The target is a putative haloacid reductase-like hydrolase.

Target sequence: MTQVDEAESQKKFEKTIFAIDFDGTIVENDFPYIGKPNEGAIEVLQELKKVGIKLILLTMRSEDKLHEAVVYCNKNNVDFWGINENPEQEKWSNSPKVYASIYVDDAGIGIPLKMGSNGKPCVDWVKLREILVQWEVLPPKEEGDGTKTFDIK

Starting binder sequence: SKEKEEKINRKFIRRMMYLVRILEAFIRLSKEDGGSEEQFEKDYKRLSKHLLKQAIQALKERIEALANQ

Here is the predicted structure of the unmutated complex.
């Protein structure tokens, strides 16, 4: 993808916001501990950021457990635009619901799920990525694309 | 107004305290993980750069908000 293509993608999605749950979504659910990495989660989140989509971490975690989840994501080069909030929402709404364009949560009806290594369901990011490709949010994966959390840069 | 300034400053303080809590969590988790010194330094550089950017942005937003009062 050229710099011109990347700039065009960022303009297309500049108002698009994804709210992402943590336990059972980014990692396998082992609350209050951070569970095993959920295959594909970090990589897709990095791709969403790259095309200009704003990310909100929307989680029931609070205090220290919330900070730990944020650190986990930051160590994997995933930075959130908002944490349990939409930073611009108060300008146009006083609703307590956190506004996002899309909500990704293993509890969401219809979201692709797989069984985690711990016997609990979690988001199937491989199938979810296919949906995002169908929505033209992400490009199709190229042959030989390795899956690594922080291989680029 | 004084009330508007207090709201702006409380938002700034909460955001700065949040950044401090993130750094504290990073240090605690790094001790518990027992990872290599090299991996800690790599992670710390990435985190501190991210936190610094957020702190600068928070300060800019505070300054702009106070100037528009």

Every structure and binding outcome here is a prediction, with no experimental measurement behind it.

## Step 1: D33I

Q: What does D33I, in the binder's first helix, do to the starting design?

A: Computed binding goes down. Binder Asp33 forms a salt bridge with target Lys75, which an uncharged isoleucine cannot do. The variant has no reliable bound model, so the lost charge pair is only a likely cause. The start remains the running best.

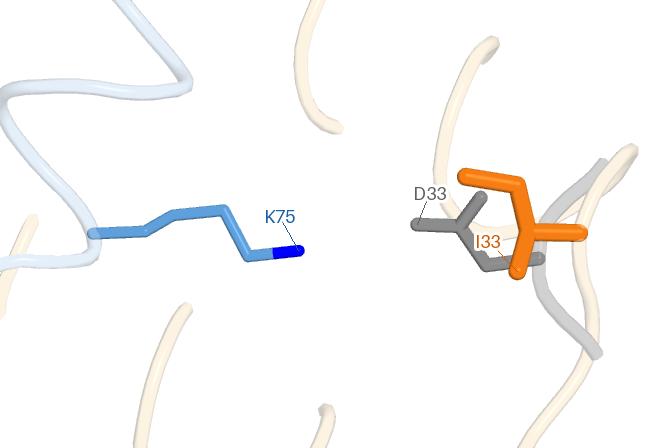
D33I near target Lys75, with the variant laid onto the earlier pose, the old side chain in gray, the new one in orange and target residues in blue. The close-ups each come from a single predicted structure, whose polar contacts are dashed; the text counts only contacts that most of the models share.

## Step 2: K11E

Q: How does the charge reversal K11E in the first helix fare?

A: Predicted affinity decreases, and the mutation is dropped. Binder Lys11 pairs with target Glu90. The variant cannot be placed with confidence, but glutamate would presumably turn that attraction into repulsion.

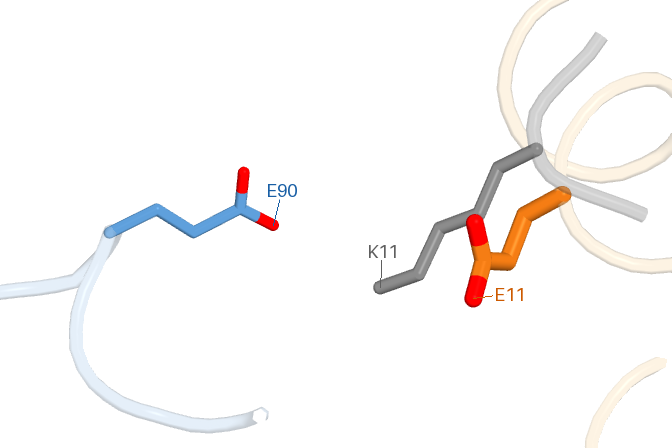
K11E beside target Glu90.

## Step 3: F26L

Q: What follows when F26L exchanges one hydrophobic side chain for another in the first helix?

A: The variant underperforms the start in silico. Binder Phe26 rests against target Val71 and Lys75. The smaller leucine may cover them less well, though its binding geometry is uncertain. Phenylalanine stays.

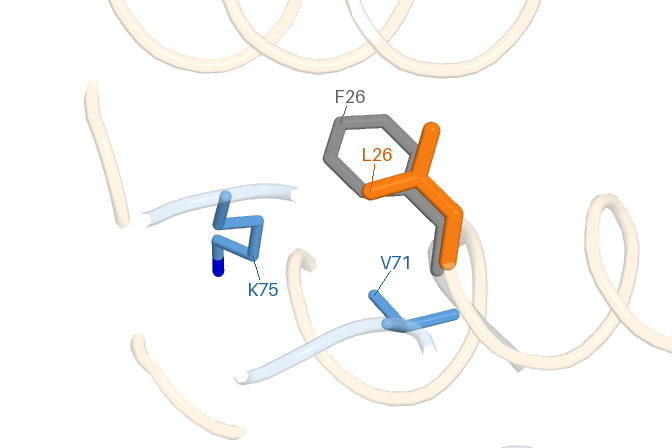
F26L with target Val71 and Lys75.

## Step 4: Y18R

Q: Y18R replaces a first-helix ring with a long, charged side chain. What happens?

A: Predicted affinity increases greatly, making this the running best. Binder Tyr18 lies against target His67 and Ile83. Arginine leaves His67, keeps the Ile83 contact and hydrogen-bonds to that residue's backbone. Elsewhere, binder Lys11 settles against target Glu90, and binder Ser30 gains a hydrogen bond to target Lys75. A flexible chain may simply fit here better than a rigid ring.

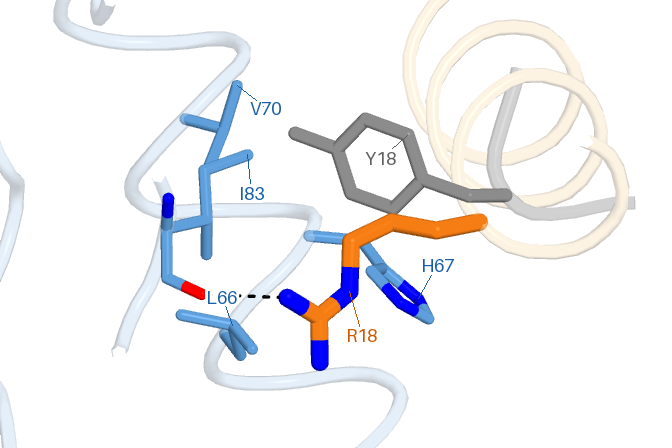
Y18R among target Leu66, His67, Val70 and Ile83.

## Step 5: R18K and S30A

Q: What do R18K and S30A, both in the first helix, do together?

A: Computed binding goes down sharply, so neither is kept. Binder Lys18 still bonds to the backbone of target Ile83 and adds a salt bridge to Glu85, but loses arginine's packing against Ile83. Target Lys75 loses its hydrogen bond from binder Ser30 and its contact with Phe26, while gaining one with Asp43. Either mutation could be responsible.

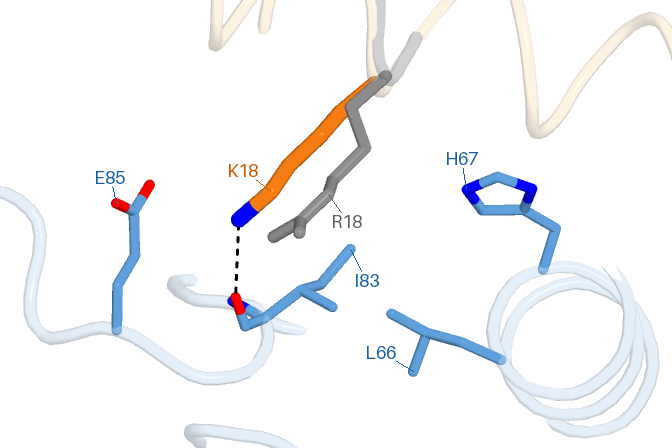
R18K with target His67, Ile83 and Glu85.

## Step 6: H50Y

Q: On the binder's second helix, what is the effect of H50Y?

A: Predicted affinity is much higher, and the variant becomes the running best. Like histidine, binder Tyr50 lies against target Asp79, but it also hydrogen-bonds to the backbone of Phe80, plausibly thanks to its longer reach. Binder Arg46 and Leu47 gain contacts with target Asn74, while target Lys75 gains one with binder Asp43 and loses its bond to Ser30.

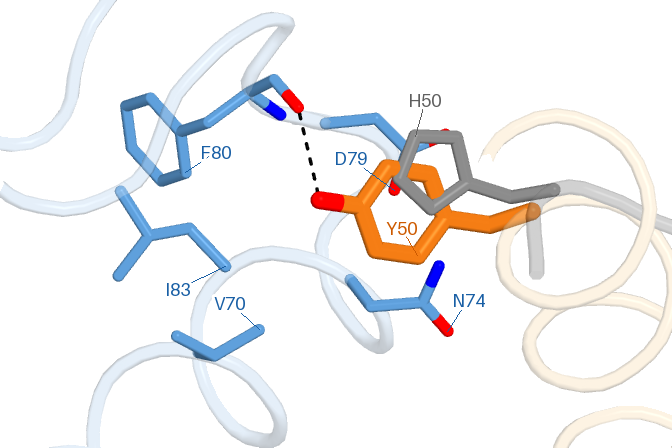
H50Y near target Asn74, Asp79 and Phe80.

## Step 7: R18Q

Q: How does the running best respond when R18Q makes binder position 18 neutral?

A: The mutation is predicted to be tolerated, with about the same result. Glutamine keeps the contact with target Ile83 but not the backbone hydrogen bond, suggesting that neither this bond nor the positive charge is essential. The running best keeps Arg18.

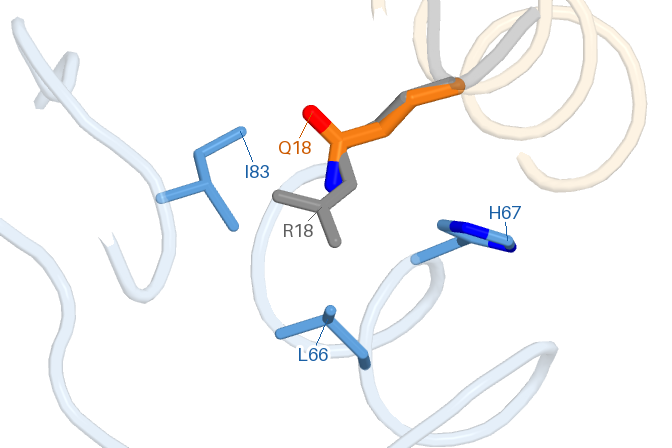
R18Q beside target Leu66, His67 and Ile83.

## Step 8: Y50N

Q: What happens when Y50N puts a small amide in the second helix?

A: Predicted affinity decreases steeply, so tyrosine stays. Binder Asn50 still meets target Asp79 but appears too short to bond with the Phe80 backbone. Neighbouring contacts also shift, with target Asn74 losing a hydrogen bond to binder Leu47 and gaining one to Arg46.

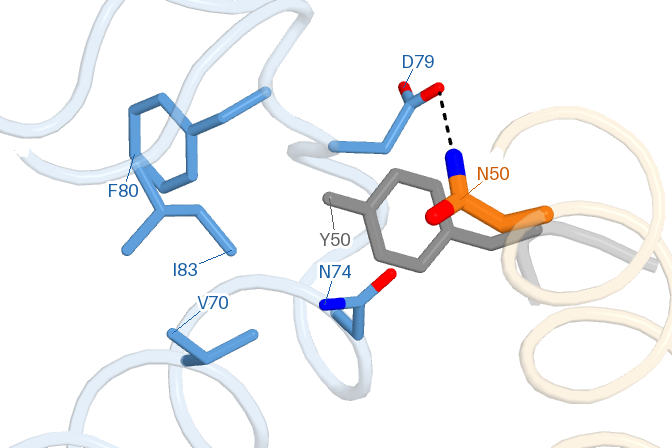
Y50N with target Asn74, Asp79 and Phe80.

## Step 9: R14K and I22F

Q: How does the first-helix pair R14K and I22F compare with the running best?

A: It underperforms in silico and is set aside. Binder Arg14 forms a salt bridge with target Glu85, whereas lysine finds no lasting partner. Binder Phe22 keeps isoleucine's contacts with target His67 and Val70 and adds Ile83. The lost bridge or the bulkier ring could be the cost, and this step cannot separate them.

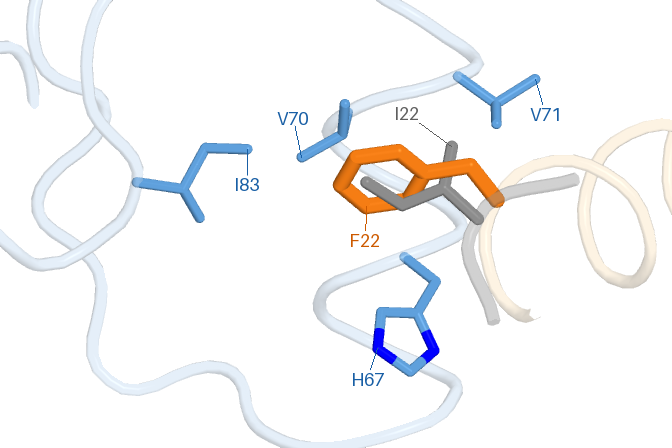
I22F among target His67, Val70, Val71 and Ile83.

## Step 10: R46H

Q: What does R46H do in the second helix?

A: Predicted affinity is lower, and arginine is retained. Binder Arg46 lies along target Asn74 and Asn77, hydrogen-bonding to the latter. Histidine bonds to Asn77, Asp79 and the Asn74 backbone, though it no longer lies against Asn77. These contacts do not readily explain the decline.

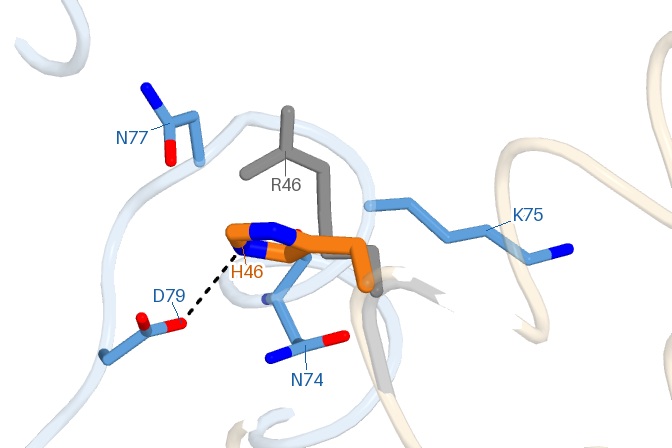
R46H near target Asn74, Asn77 and Asp79.

## Step 11: K7H and Y50M

Q: What comes of combining K7H in the first helix with Y50M in the second?

A: The pair is predicted to be very damaging and is not kept. Binder His7 hydrogen-bonds to target Glu90, which lysine only grazes. Binder Met50 stays against target Asp79 but loses the Phe80 backbone bond, and binder Arg46 loses its bond to target Asn77. The resemblance to Y50N points to position 50, although neither mutation is tested alone.

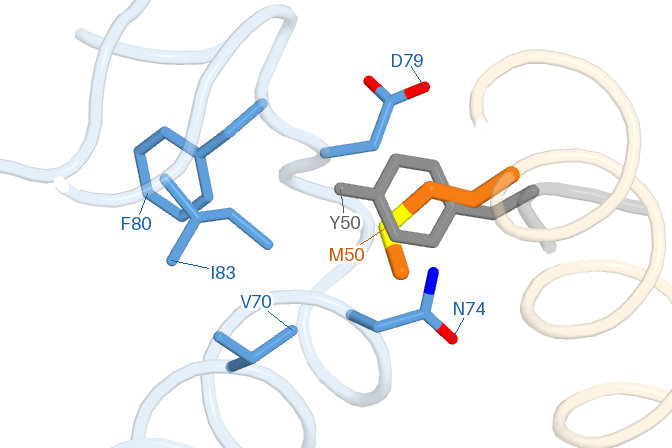
Y50M beside target Asn74, Asp79 and Phe80.

## Step 12: R18L and R46N

Q: R18L and R46N take an arginine from each helix. What is the result?

A: Computed binding is about unchanged, and the running best stands. Binder Leu18 touches target Ile83 without a hydrogen bond, again suggesting that nonpolar contact suffices there. Binder Asn46 gives up arginine's packing but bonds to target Asn77 and the Asn74 backbone. Opposing effects could also be cancelling.

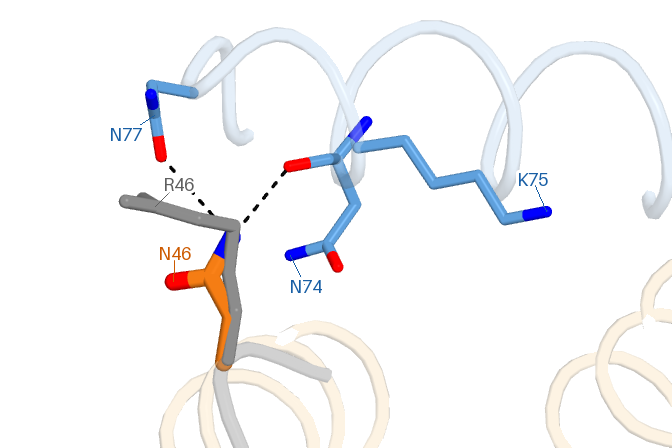
R46N with target Asn74, Lys75 and Asn77.

## Step 13: A25T

Q: How does A25T, a modest enlargement in the first helix, fare?

A: Predicted affinity stays about level, so the mutation is not adopted at this step. Binder Ala25 touches target His67, and threonine reaches Glu68 as well. There seems to be room for the branched side chain, but little reward for its added contact.

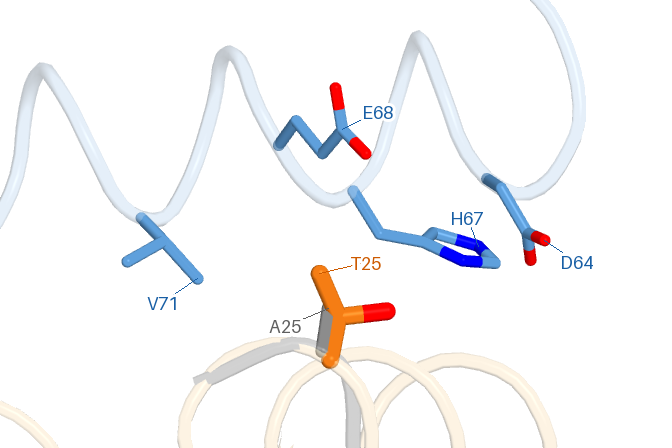
A25T near target Asp64, His67, Glu68 and Val71.

## Step 14: Y50E and Q54E

Q: What happens when Y50E and Q54E add glutamates to the second helix?

A: Predicted affinity is far lower, and both are discarded. Binder Glu50 loses the bond to the backbone of target Phe80 and brings a negative charge close to Asp79. Binder Glu54 loses glutamine's faint contact with target Phe80 and Trp81. Repulsion and the missing bond probably contribute, but each mutation's share is unknown.

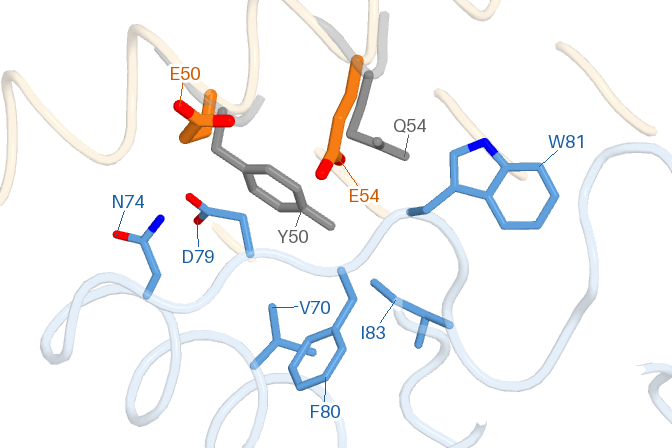
Y50E and Q54E with target Asp79, Phe80 and Trp81.

## Step 15: R21K

Q: What does R21K, a swap of positive residues in the first helix, change?

A: It is predicted to be tolerated, with no real gain or loss. Both side chains lean on target His67, which their similar hydrocarbon stems may do equally well. The running best keeps Arg21.

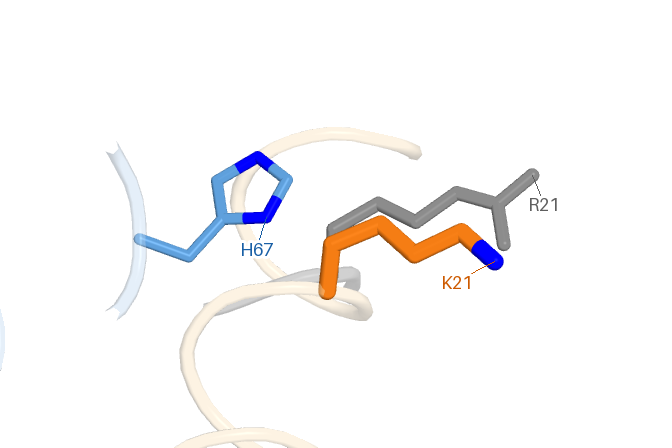
R21K beside target His67.

## Step 16: F26Y

Q: F26Y adds a hydroxyl to a first-helix ring. How does the design respond?

A: Computed binding goes down, and phenylalanine stays. Binder Tyr26 still covers target Val71 and Lys75, and binder Gln54 even gains a bond to the backbone of target Phe80. The contacts offer no clear cause, though partly burying a polar hydroxyl may carry a cost.

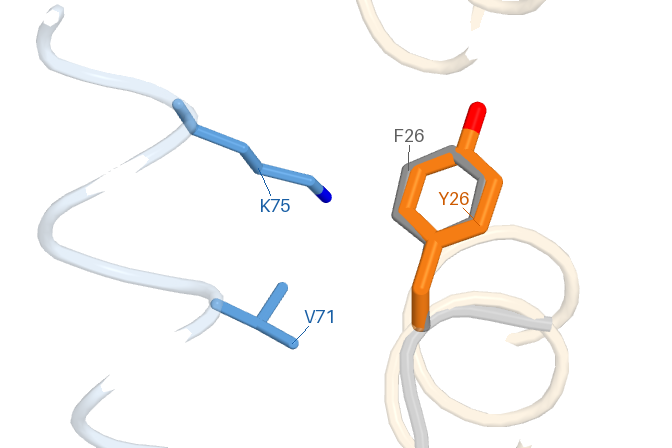
F26Y with target Val71 and Lys75.

## Step 17: A25T and Q54L

Q: What happens when A25T returns alongside Q54L in the second helix?

A: The pair is predicted to be advantageous and becomes the running best. Binder Thr25 again meets target His67 and Glu68. Binder Leu54, like glutamine, only brushes target Phe80 and Trp81, but also skims Ile83. Binder Gln57 now bonds to the backbone of target Trp81 and rests against Pro87. Since A25T alone is neutral, Q54L probably supplies the gain, at least in this pairing, perhaps because leucine suits these nonpolar loop residues.

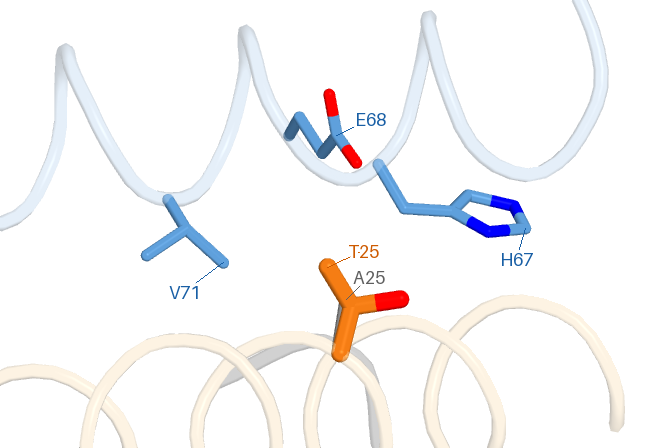
A25T among target His67, Glu68 and Val71.

## Step 18: L29K and L54I

Q: How do L29K in the first helix and L54I in the second fare together?

A: Predicted affinity decreases, so both leucines stay. Binder Lys29 touches target Glu68 as leucine does, forming no salt bridge despite the opposite charges. Binder Ile54 loses the light contact with target Ile83, and binder Gln57 loses its bond to target Trp81. Side-chain shape at position 54 may matter, but L29K cannot be excluded.

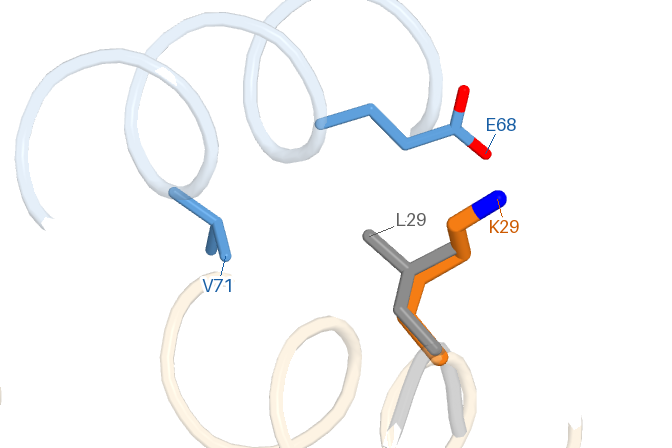
L29K near target Glu68 and Val71.

## Step 19: T25L and R46M

Q: What follows from T25L and R46M, which put a hydrophobic residue in each helix?

A: The variant underperforms in silico and is not carried forward. Binder Leu25 adds target Asp64 to the His67 and Glu68 contacts, while binder Arg28 switches its salt bridge from Glu68 to Asp64. Binder Ile22 and Leu29 lose touch with target Val70 and Glu68, respectively. Binder Met46 trades arginine's packing against target Asn74 for a backbone hydrogen bond and lies against Asn77. Leucine may crowd the first helix, though the two mutations' effects remain entangled.

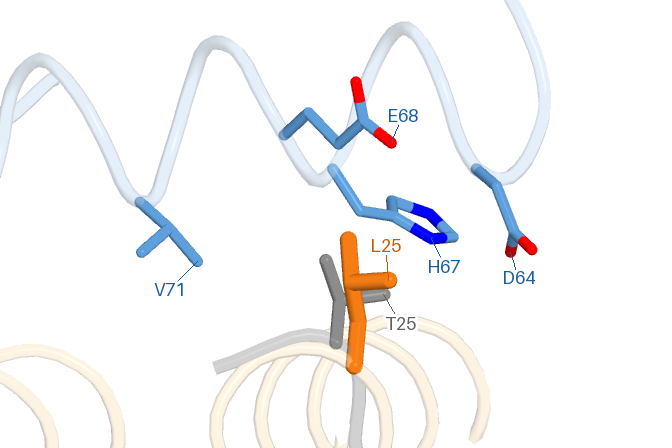
T25L with target Asp64, His67, Glu68 and Val71.

## The overall best

The design from step 17 carries Y18R, A25T, H50Y and Q54L. Its predicted affinity is far higher than the start's, and its interface is modelled with confidence.

Final binder sequence: SKEKEEKINRKFIRRMMRLVRILETFIRLSKEDGGSEEQFEKDYKRLSKYLLKLAIQALKERIEALANQ

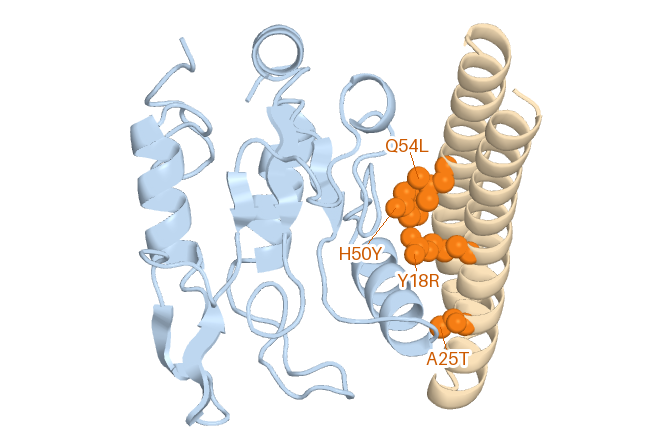
The whole final complex, with the target in pale blue, the binder in pale orange and the side chains that differ from the start as orange spheres.

## What this target wants

On the binder's second helix, the predictions favor Tyr50, which lies against target Asp79 and bonds to the Phe80 backbone. Every alternative tried there, alone or paired, has much lower predicted affinity. They also favor binder Leu54, tested alongside Thr25, with Gln57 reaching target Trp81 and Pro87. Arginine is a sound choice at binder position 46, beside target Asn74.

On the first helix, they favor a non-aromatic side chain at position 18 that rests against target Ile83: arginine, glutamine or, in one paired variant, leucine. Binder Phe26 suits target Val71 and Lys75, while binder Lys11 and Asp33 supply opposite charges for target Glu90 and Lys75. Near target His67, binder position 21 accepts arginine or lysine, and position 25 alanine or threonine.

The predictions argue against breaking those two salt bridges, and against tyrosine at binder position 18, leucine or tyrosine at 26, histidine at 46 and a negative charge facing target Asp79. They also caution against choosing a mutation just because it adds a contact, since several variants gain one while computed binding goes down.